# Antibody mutations at a loop and strand surface of a PaaI family thioesterase

The most distinctive residue of this site was a glutamate on a short target loop, contacted by both antibody chains at once. The target was a PaaI family thioesterase from Vibrio aestuarianus, and the binder was an Fv with a heavy chain (HC) and a light chain (LC). All structures and binding outcomes here were computed, not measured.

Target sequence: MTAQIVATEKMQGYRGVMQGGLISTLHDSAMTHCLFAKDIHAMTAELTVRYLSPVPLYQSLTVETTLIKQKRTIYYLDSSIFCGEQCLSTATAKFMCQGNNEYFKK

Starting design: VH: QVQLVQSGAEVKKPGSSVKVSCKASGGTYDVFEFSWVRQAPGQGLEWMGRIIDRTLIPNYAQKFQGRVTITADKSTSTAYMELSSLRSEDTAVYYCARLEYTDDPDEKNREYWGQGTLVTVSS VL: DIQMTQSPSSVSASVGDRVTITCRASQGVSNLLAWYQQTPGKAPKLLIYAASTLQSGVPSRFSGSGSGTDFTLTISSLQPEDFATYYCQQYGSSPATFGPGTKVDIK

Predicted structure:
Amino acid sequence: MTAQIVATEKMQGYRGVMQGGLISTLHDSAMTHCLFAKDIHAMTAELTVRYLSPVPLYQSLTVETTLIKQKRTIYYLDSSIFCGEQCLSTATAKFMCQGNNEYFKK
Amino acid sequence: QVQLVQSGAEVKKPGSSVKVSCKASGGTYDVFEFSWVRQAPGQGLEWMGRIIDRTLIPNYAQKFQGRVTITADKSTSTAYMELSSLRSEDTAVYYCARLEYTDDPDEKNREYWGQGTLVTVSS
Amino acid sequence: DIQMTQSPSSVSASVGDRVTITCRASQGVSNLLAWYQQTPGKAPKLLIYAASTLQSGVPSRFSGSGSGTDFTLTISSLQPEDFATYYCQQYGSSPATFGPGTKVDIK
Repeated sequence: MTAQIVATEKMQGYRGVMQGGLISTLHDSAMTHCLFAKDIHAMTAELTVRYLSPVPLYQSLTVETTLIKQKRTIYYLDSSIFCGEQCLSTATAKFMCQGNNEYFKK
Repeated sequence: QVQLVQSGAEVKKPGSSVKVSCKASGGTYDVFEFSWVRQAPGQGLEWMGRIIDRTLIPNYAQKFQGRVTITADKSTSTAYMELSSLRSEDTAVYYCARLEYTDDPDEKNREYWGQGTLVTVSS
Repeated sequence: DIQMTQSPSSVSASVGDRVTITCRASQGVSNLLAWYQQTPGKAPKLLIYAASTLQSGVPSRFSGSGSGTDFTLTISSLQPEDFATYYCQQYGSSPATFGPGTKVDIK
């Protein structure tokens, strides 16, 4: 149902931009891993990220992801990123099943 | 303004379980978490765990891992904490707290506390 | 788990006094530290988060400082309603942990 990825990452030069890119990548990677662990092969179709607090320098991050529901070929996921017990960001996403592996058969 | 109302006091025997509820009313923020903190008589505060509304994955202090279960029900805006295999040292007031996060630069995060629930474990 | 200590364990003070409470974490927690006030029979009340940020509705006589492992709560001029127990809490590492508390009593 869920995947937890503990990630550590160094802060980048342009805080607002680089933090957003880093946080979005962590959300997307964790969600992709969560689906892969369930043998679901799907690609990100939509990712919406909320940035609640700045990312502290040189701190460990915990990413929590949950598969919320499936509707036909669309998988809906939620994700939350923490430093310690502080929530830094949340995300919601839609993943599209790749023809239930048709795209990758040949 | 959010109000947190917890279930009433309980008296339990050793080896049993207790489930405390915490119902939230109000609240305008769409990212929030519930945490549980206990306080034994004459003692300090002890963090037990939390659950965030988005992923609904609980995180527990290691001391309670295997004995505590924290859940939330979005339809009733209620969080629950269940503690099993009760011992006399689990006698405490159990508090729930709700932290509301904002991304609005003109607002601050908000934190609310329930009134506490006394759980007494005695033979 | 990160161990938290507080000093002093108690202090006797008069209305108008400046009171300083220190909190130390066994490992760095950045600025992810909160201060709580608790009066007997009541739930804790958040005073300060992120080491120095005052919660809404908290009087300006309360201030916080510090980063990493060493943190300070200051009450610039103690008022009658400030006689309570004060707890620090780190939330920069999982699990969150509270300090043992500092009781502020009437002299």

Numbering runs sequentially along each chain, without an antibody numbering scheme. At the start, that glutamate, target Glu85, formed a salt bridge with HC Arg50, rested against HC Trp47, and hydrogen bonded with HC Asn59, LC Ser94 and the backbone of LC Tyr91. Each step was made on the running best and compared with it.

## The LC loops around target Glu85

Step 1 changed LC serine 94 to threonine, at a CDR-L3 position that hydrogen bonded to target Glu85. Predicted affinity fell sharply, and the variant could not be placed reliably on the target. Threonine keeps the hydroxyl but adds a methyl branch, so the position may have been short of room. The starting design remained the running best.

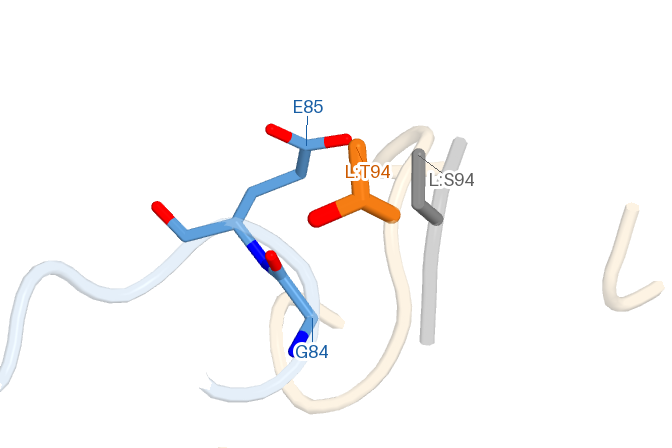
LC serine 94 (gray) to threonine (orange), overlaid on the earlier pose, with target Gly84 and Glu85 in blue. Throughout, dashed lines are the polar contacts of just the one model drawn; the description keeps to bonds found in a majority of the models.

Step 2 changed LC leucine 32 to tyrosine in CDR-L1, where the leucine only grazed target Cys83 and Gln86. The modelled interaction got stronger, and this became the running best. The tyrosine lay against both residues, probably because its longer, flat side chain spanned a gap that leucine left open.

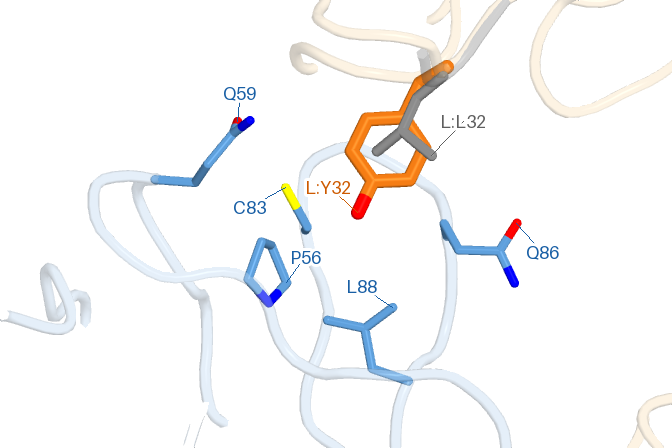
LC leucine 32 to tyrosine, near target Gln59, Cys83 and Gln86.

Step 3 repeated LC serine 94 to threonine, again altering a hydrogen bond partner of target Glu85, now with LC Tyr32 present. The predicted loss was large, with no dependable binding geometry. Extra packing nearby evidently did not compensate, and serine stayed.

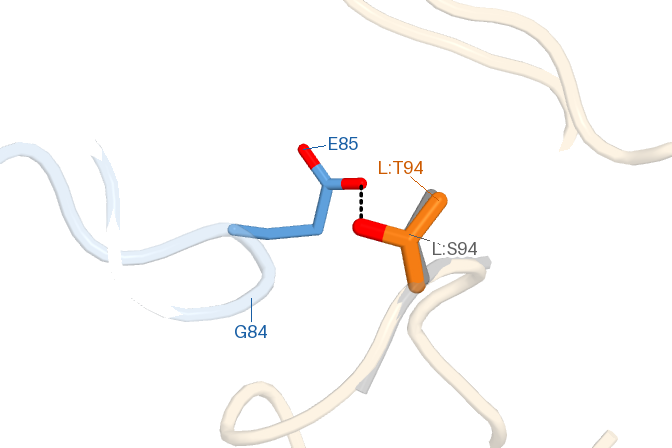
LC serine 94 to threonine, beside target Gly84 and Glu85.

## The surface around target Phe82 and Cys83

Step 4 changed HC isoleucine 52 to aspartate. This CDR-H2 isoleucine sat against target Phe82 and Cys87. The modelled interface deteriorated badly, and the mutation was dropped. There was no trustworthy complex to inspect, but the new charge may have been poorly tolerated near target Glu64 in a binder that already carried HC Glu33 and Asp53.

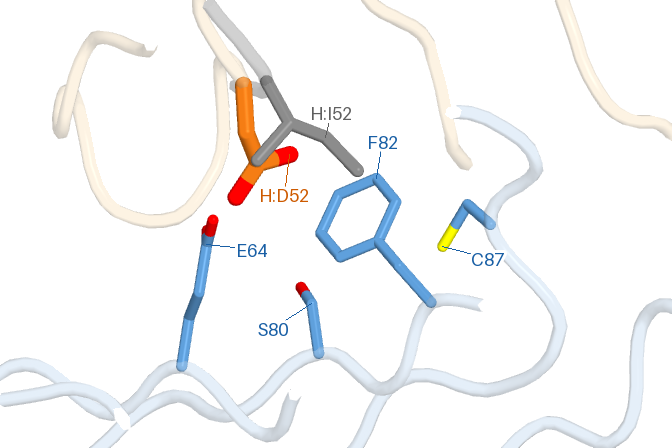
HC isoleucine 52 to aspartate, overlaid on the earlier pose with target Glu64, Ser80, Phe82 and Cys87.

Step 5 changed LC glycine 92 to serine, where CDR-L3 brushed target Cys83 and Gly84. The predicted effect was strongly negative, so glycine stayed. The binder's placement became uncertain, leaving no contacts to explain the result.

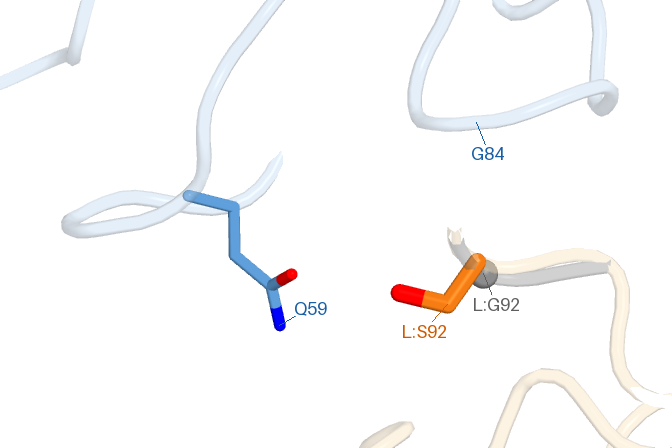
LC glycine 92 to serine, overlaid on the earlier pose with target Gln59 and Gly84.

Step 6 combined HC arginine 50 to isoleucine, HC threonine 55 to arginine and HC aspartate 103 to alanine. The arginine had formed salt bridges with target Glu64 and Glu85 and leaned on Phe82. The threonine had hydrogen bonded to target Glu64 and Thr66, and the aspartate had paired with target Arg50. Predicted affinity fell steeply, no convincing pose emerged, and the set was discarded. Removing complementary charges was a plausible cause, although the step did not separate the mutations.

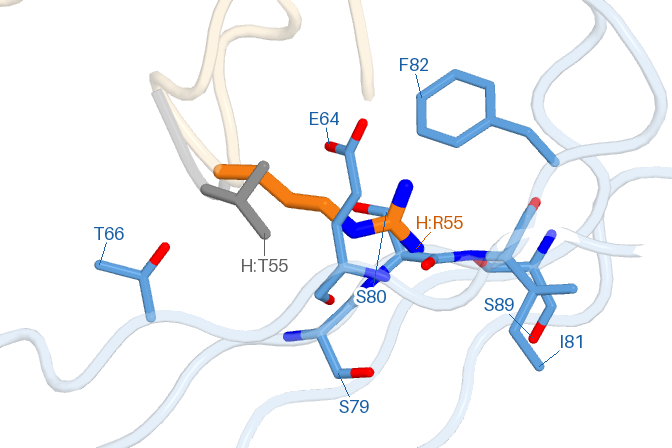
HC threonine 55 to arginine, overlaid on the earlier pose with target Glu64, Thr66, Ser80 and Phe82.

Step 7 combined HC glutamate 33 to threonine, HC aspartate 53 to asparagine and LC tyrosine 32 to leucine. The glutamate had only skimmed target Phe82 and Glu85, the aspartate had no persistent target contact, and the tyrosine had covered target Cys83 and Gln86. The modelled interface improved, and all three mutations were carried forward.

The new side chains made little or no contact themselves. Elsewhere, HC Arg54 gained a salt bridge with target Asp78, and LC Ser94 and Ala96 settled against target Glu85. Shedding negative charge opposite an acidic surface may have helped, but no single mutation could be credited.

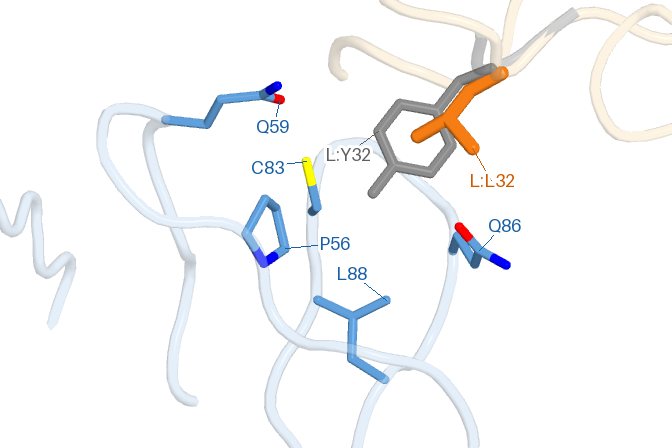
LC tyrosine 32 to leucine, near target Gln59, Cys83 and Gln86.

## The CDR3 loops and their neighbours

Step 8 brought together HC arginine 50 to aspartate, HC tyrosine 101 to aspartate and HC aspartate 103 to histidine. The arginine had bridged target Glu64 and Glu85, the tyrosine had lain across target Leu52 and Cys87, and the aspartate had paired with target Arg50. The result was a large predicted loss without a reliable pose, and nothing was kept. An acid facing the target glutamates would be expected to repel them, though the lost ring and the other lost charge pair could also have mattered.

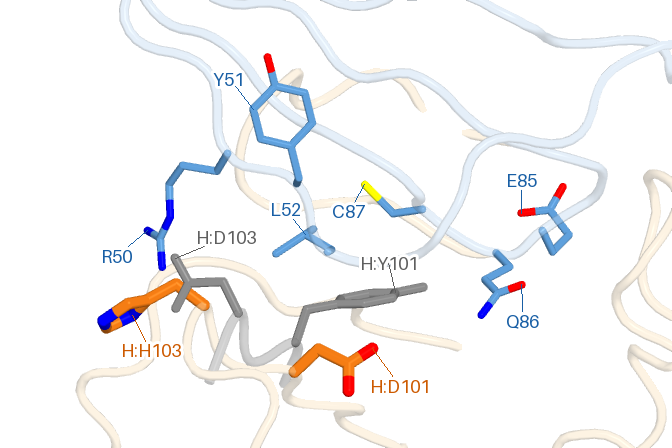
HC tyrosine 101 to aspartate and aspartate 103 to histidine, overlaid on the earlier pose with target Arg50, Leu52 and Cys87.

Step 9 combined HC threonine 102 to phenylalanine, LC leucine 32 to tyrosine and LC proline 95 to tyrosine. All had made only glancing target contacts: the threonine with Leu52, the leucine with Cys83 and Gln86, and the proline with Glu85. The modelled interaction got much weaker, its geometry was unresolved, and the running best stood. Since LC Tyr32 had helped alone, the likelier suspects were bulk in CDR-H3 or loss of a proline that may have shaped CDR-L3.

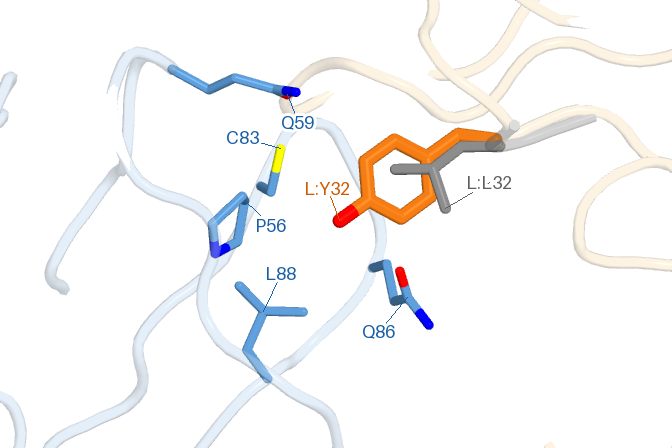
LC leucine 32 to tyrosine, overlaid on the earlier pose with target Gln59, Cys83 and Gln86.

## HC contacts along the target strands

Step 10 changed HC isoleucine 57 to methionine, where CDR-H2 rested on target Thr2 and Glu64. Predicted affinity fell, and isoleucine was retained. Methionine kept only the Glu64 contact. HC Ile52 also lost target Cys87, while HC Tyr101 traded target Leu52 for Gln86 and the Glu85 backbone. The stiffer, branched isoleucine may have seated the HC better.

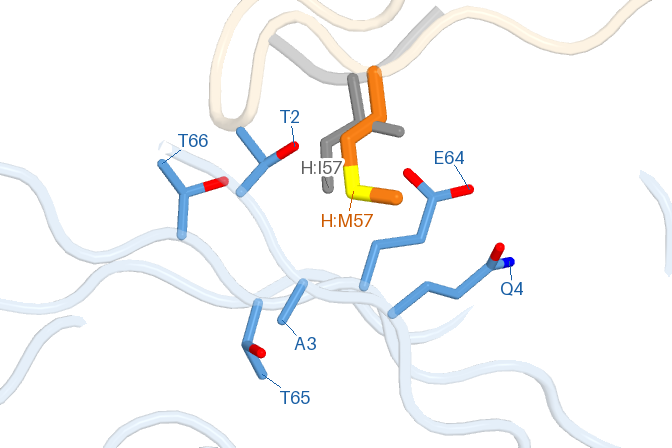
HC isoleucine 57 to methionine, near target Thr2, Glu64 and Thr66.

Step 11 combined HC isoleucine 52 to leucine, HC asparagine 53 to aspartate and LC leucine 32 to tyrosine. The isoleucine had contacted target Phe82 and Cys87, the asparagine had no lasting target partner, and the leucine had just reached target Cys83 and Gln86. Predicted affinity was essentially unchanged, so the running best stayed. The tyrosine regained its packing, but HC Leu52 touched only Phe82, and HC Arg54 lost its salt bridge with target Asp78. These effects may have cancelled.

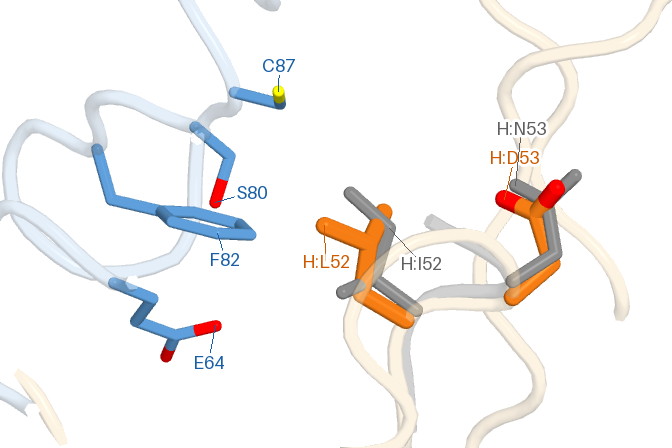
HC isoleucine 52 to leucine and asparagine 53 to aspartate, with target Glu64, Ser80, Phe82 and Cys87.

Step 12 changed HC tyrosine 101 to phenylalanine. The tyrosine had packed against target Leu52 and Cys87 and hydrogen bonded to the Cys87 backbone. The predicted effect was negative, and tyrosine stayed. Phenylalanine touched target Gln86 and Cys87 but lacked the hydrogen bond and the Leu52 contact, suggesting that the hydroxyl helped position the ring.

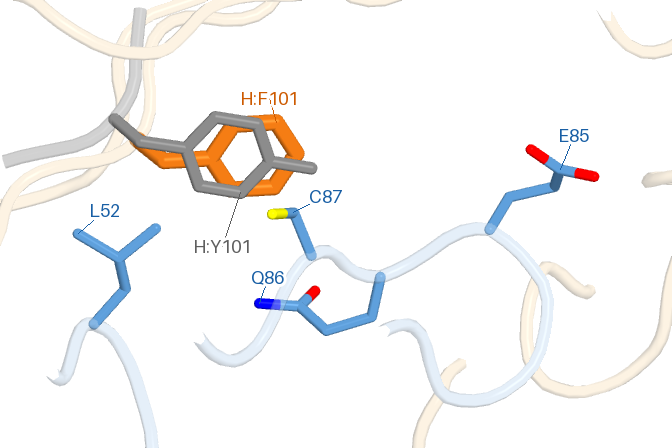
HC tyrosine 101 to phenylalanine, among target Leu52, Glu85, Gln86 and Cys87.

Step 13 changed HC threonine 55 to arginine on its own. The threonine had nestled against target Glu64, Asp78 and Ser79, with a hydrogen bond to Glu64 and a backbone hydrogen bond to Thr66. The modelled interface deteriorated greatly, and the mutation was rejected. Arginine did form a salt bridge with target Glu64 and a hydrogen bond to Ser80, but the threonine's hydrogen bonds disappeared and HC Ile57 came off Glu64. A compact fit apparently mattered more here than an added charge pair.

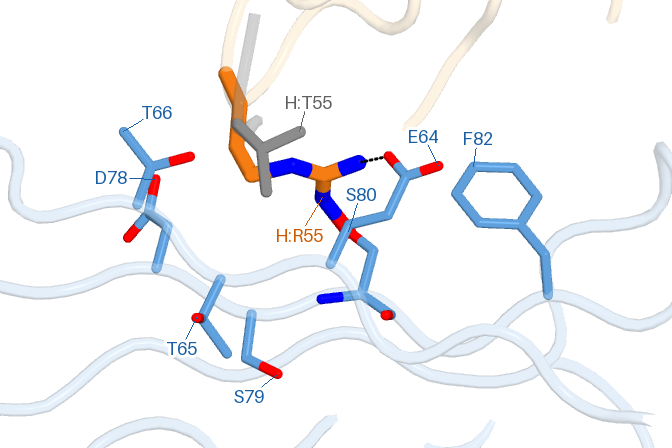
HC threonine 55 to arginine, facing target Glu64, Thr66, Asp78 and Ser80.

## The target's Gly84 loop and Ser80 strand

Step 14 changed LC serine 94 to methionine. By then the serine both hydrogen bonded to target Glu85 and sat against it. A large predicted loss followed, and serine was retained. Methionine contacted target Gly84 instead, and although HC Trp47 gained a hydrogen bond to Glu85, HC Arg50 lost its hold on both Glu85 and Phe82. The longer side chain probably disturbed the pocket shared by the two chains.

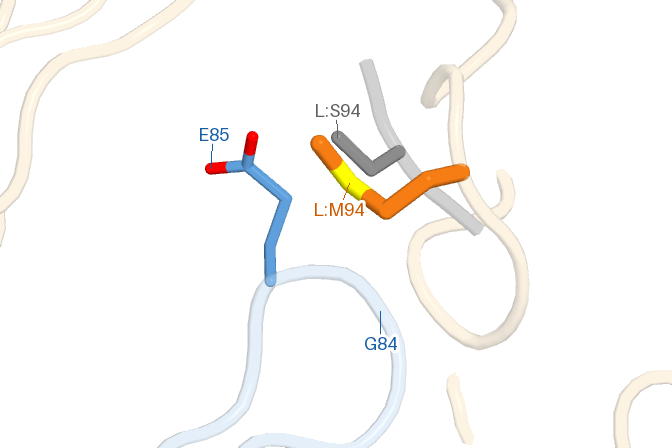
LC serine 94 to methionine, beside target Gly84 and Glu85.

Step 15 combined HC isoleucine 52 to valine, HC arginine 54 to lysine and HC isoleucine 57 to valine. HC Ile52 had touched target Phe82 and Cys87, HC Arg54 had engaged target Asp78 and Thr90, and HC Ile57 had reached target Thr2 and Glu64. The modelled interaction got weaker, and the set was dropped. The replacements kept only target Phe82, Thr90 and Glu64, respectively, and HC Thr55 lost its hydrogen bond to Glu64. These conservative mutations all shortened side chains, perhaps leaving CDR-H2 with too little reach.

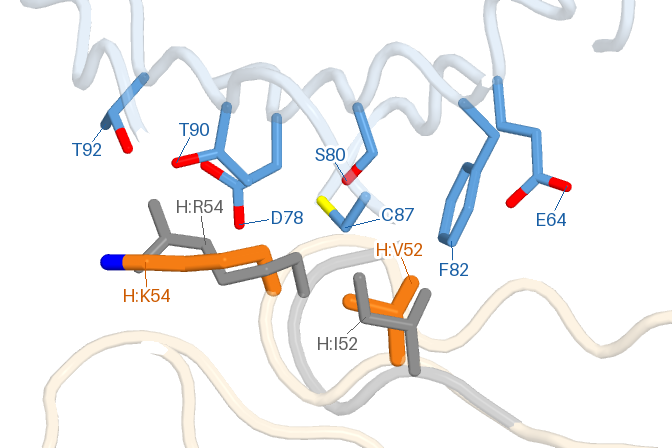
HC arginine 54 to lysine and isoleucine 52 to valine, with target Asp78, Phe82, Cys87 and Thr90.

Step 16 changed HC isoleucine 52 to aspartate again, replacing the side chain that lay on target Phe82 and Cys87. Predicted affinity rose, and this became the running best. Aspartate kept the Phe82 contact and hydrogen bonded to target Ser80, despite the like charge of target Glu64 nearby. HC Arg54 gained hydrogen bonds to target Ser80 and the Ser79 backbone, and HC Thr33 met Phe82.

The same mutation had caused a large predicted loss in step 4. Since then, HC Glu33 and Asp53 had been neutralized, which plausibly made a new acid affordable, although LC position 32 also differed between the backgrounds.

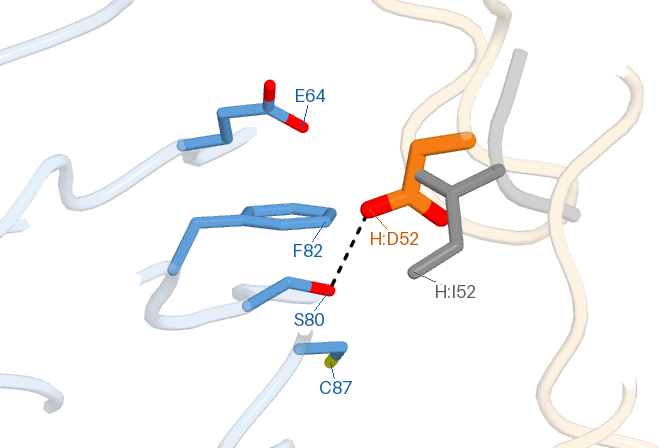
HC isoleucine 52 to aspartate, with target Glu64, Ser80, Phe82 and Cys87.

Step 17 repeated LC glycine 92 to serine, where the glycine lightly touched target Cys83 and Gly84. The predicted effect was about neutral, and glycine stayed. Serine made a backbone-to-backbone hydrogen bond with target Gly84, while LC Ser94 shifted its packing from Gly84 to Glu85. The contacts did not explain why this background tolerated a mutation so costly in step 5.

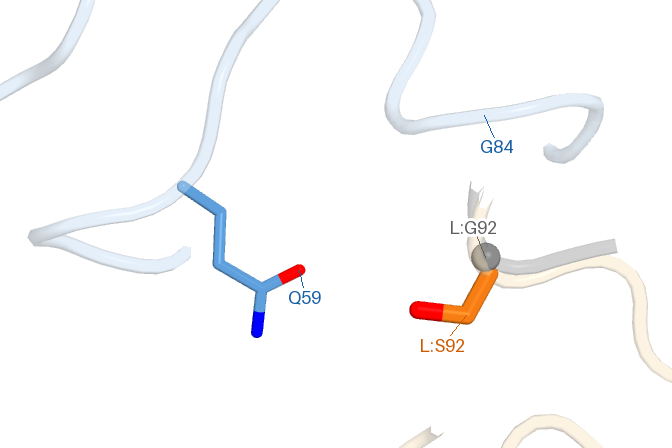
LC glycine 92 to serine, near target Gln59 and Gly84.

Step 18 combined HC aspartate 52 to valine, HC isoleucine 57 to leucine and LC serine 94 to aspartate. The old side chains had contacted target Ser80 and Phe82, Thr2 and Glu64, and Gly84 and Glu85, respectively. Predicted affinity fell heavily, with no credible bound arrangement, and the mutations were discarded. A carboxylate beside target Glu85 was an obvious suspect, but its effect was not isolated.

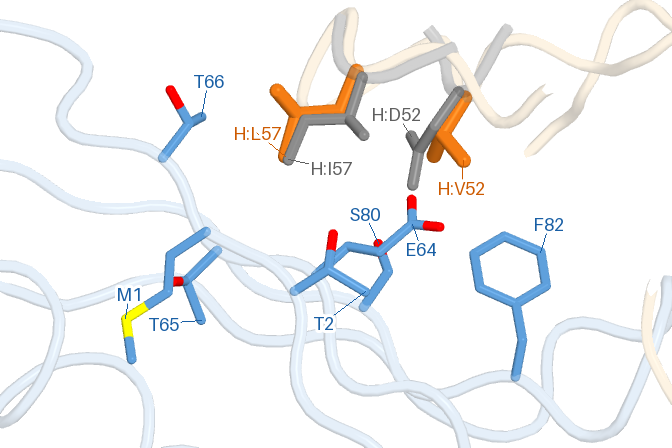
HC isoleucine 57 to leucine and aspartate 52 to valine, with target Thr2, Glu64, Ser80 and Phe82.

## The interface as a whole

The overall best was the design from step 16: VH: QVQLVQSGAEVKKPGSSVKVSCKASGGTYDVFTFSWVRQAPGQGLEWMGRIDNRTLIPNYAQKFQGRVTITADKSTSTAYMELSSLRSEDTAVYYCARLEYTDDPDEKNREYWGQGTLVTVSS VL: DIQMTQSPSSVSASVGDRVTITCRASQGVSNLLAWYQQTPGKAPKLLIYAASTLQSGVPSRFSGSGSGTDFTLTISSLQPEDFATYYCQQYGSSPATFGPGTKVDIK

It differed from the start by HC glutamate 33 to threonine, isoleucine 52 to aspartate and aspartate 53 to asparagine, with the LC back at its original sequence. Its interface was modelled with confidence, and the predicted gain over the start was large.

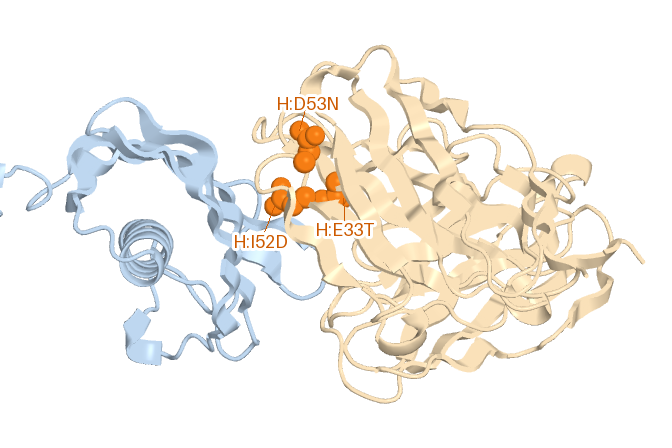
The whole final complex, with the target pale blue, the binder pale orange and side chains that differ from the start as orange spheres.

Around target Glu85, the predictions favored a pocket of positive HC Arg50, aromatic HC Trp47 and LC Tyr91, polar HC Asn59 and small LC Ser94. Along the strands they favored compact HC Thr55 and branched HC Ile57 at target Glu64, HC Arg54 reaching target Asp78, and HC Tyr101 with its hydroxyl at the target Cys87 backbone. HC Asp30 and Asp103 paired with target Arg50, though neither was tested alone. Neutral residues at HC 33 and 53 were favored as a set, and only in that background was aspartate preferred at HC 52, where it could bond to target Ser80.

The predictions argued against enlarging LC 94 or HC 55, shortening several CDR-H2 side chains together, and stripping out the existing salt bridges. They also suggested avoiding a cluster of binder acids opposite this largely acidic face of the target.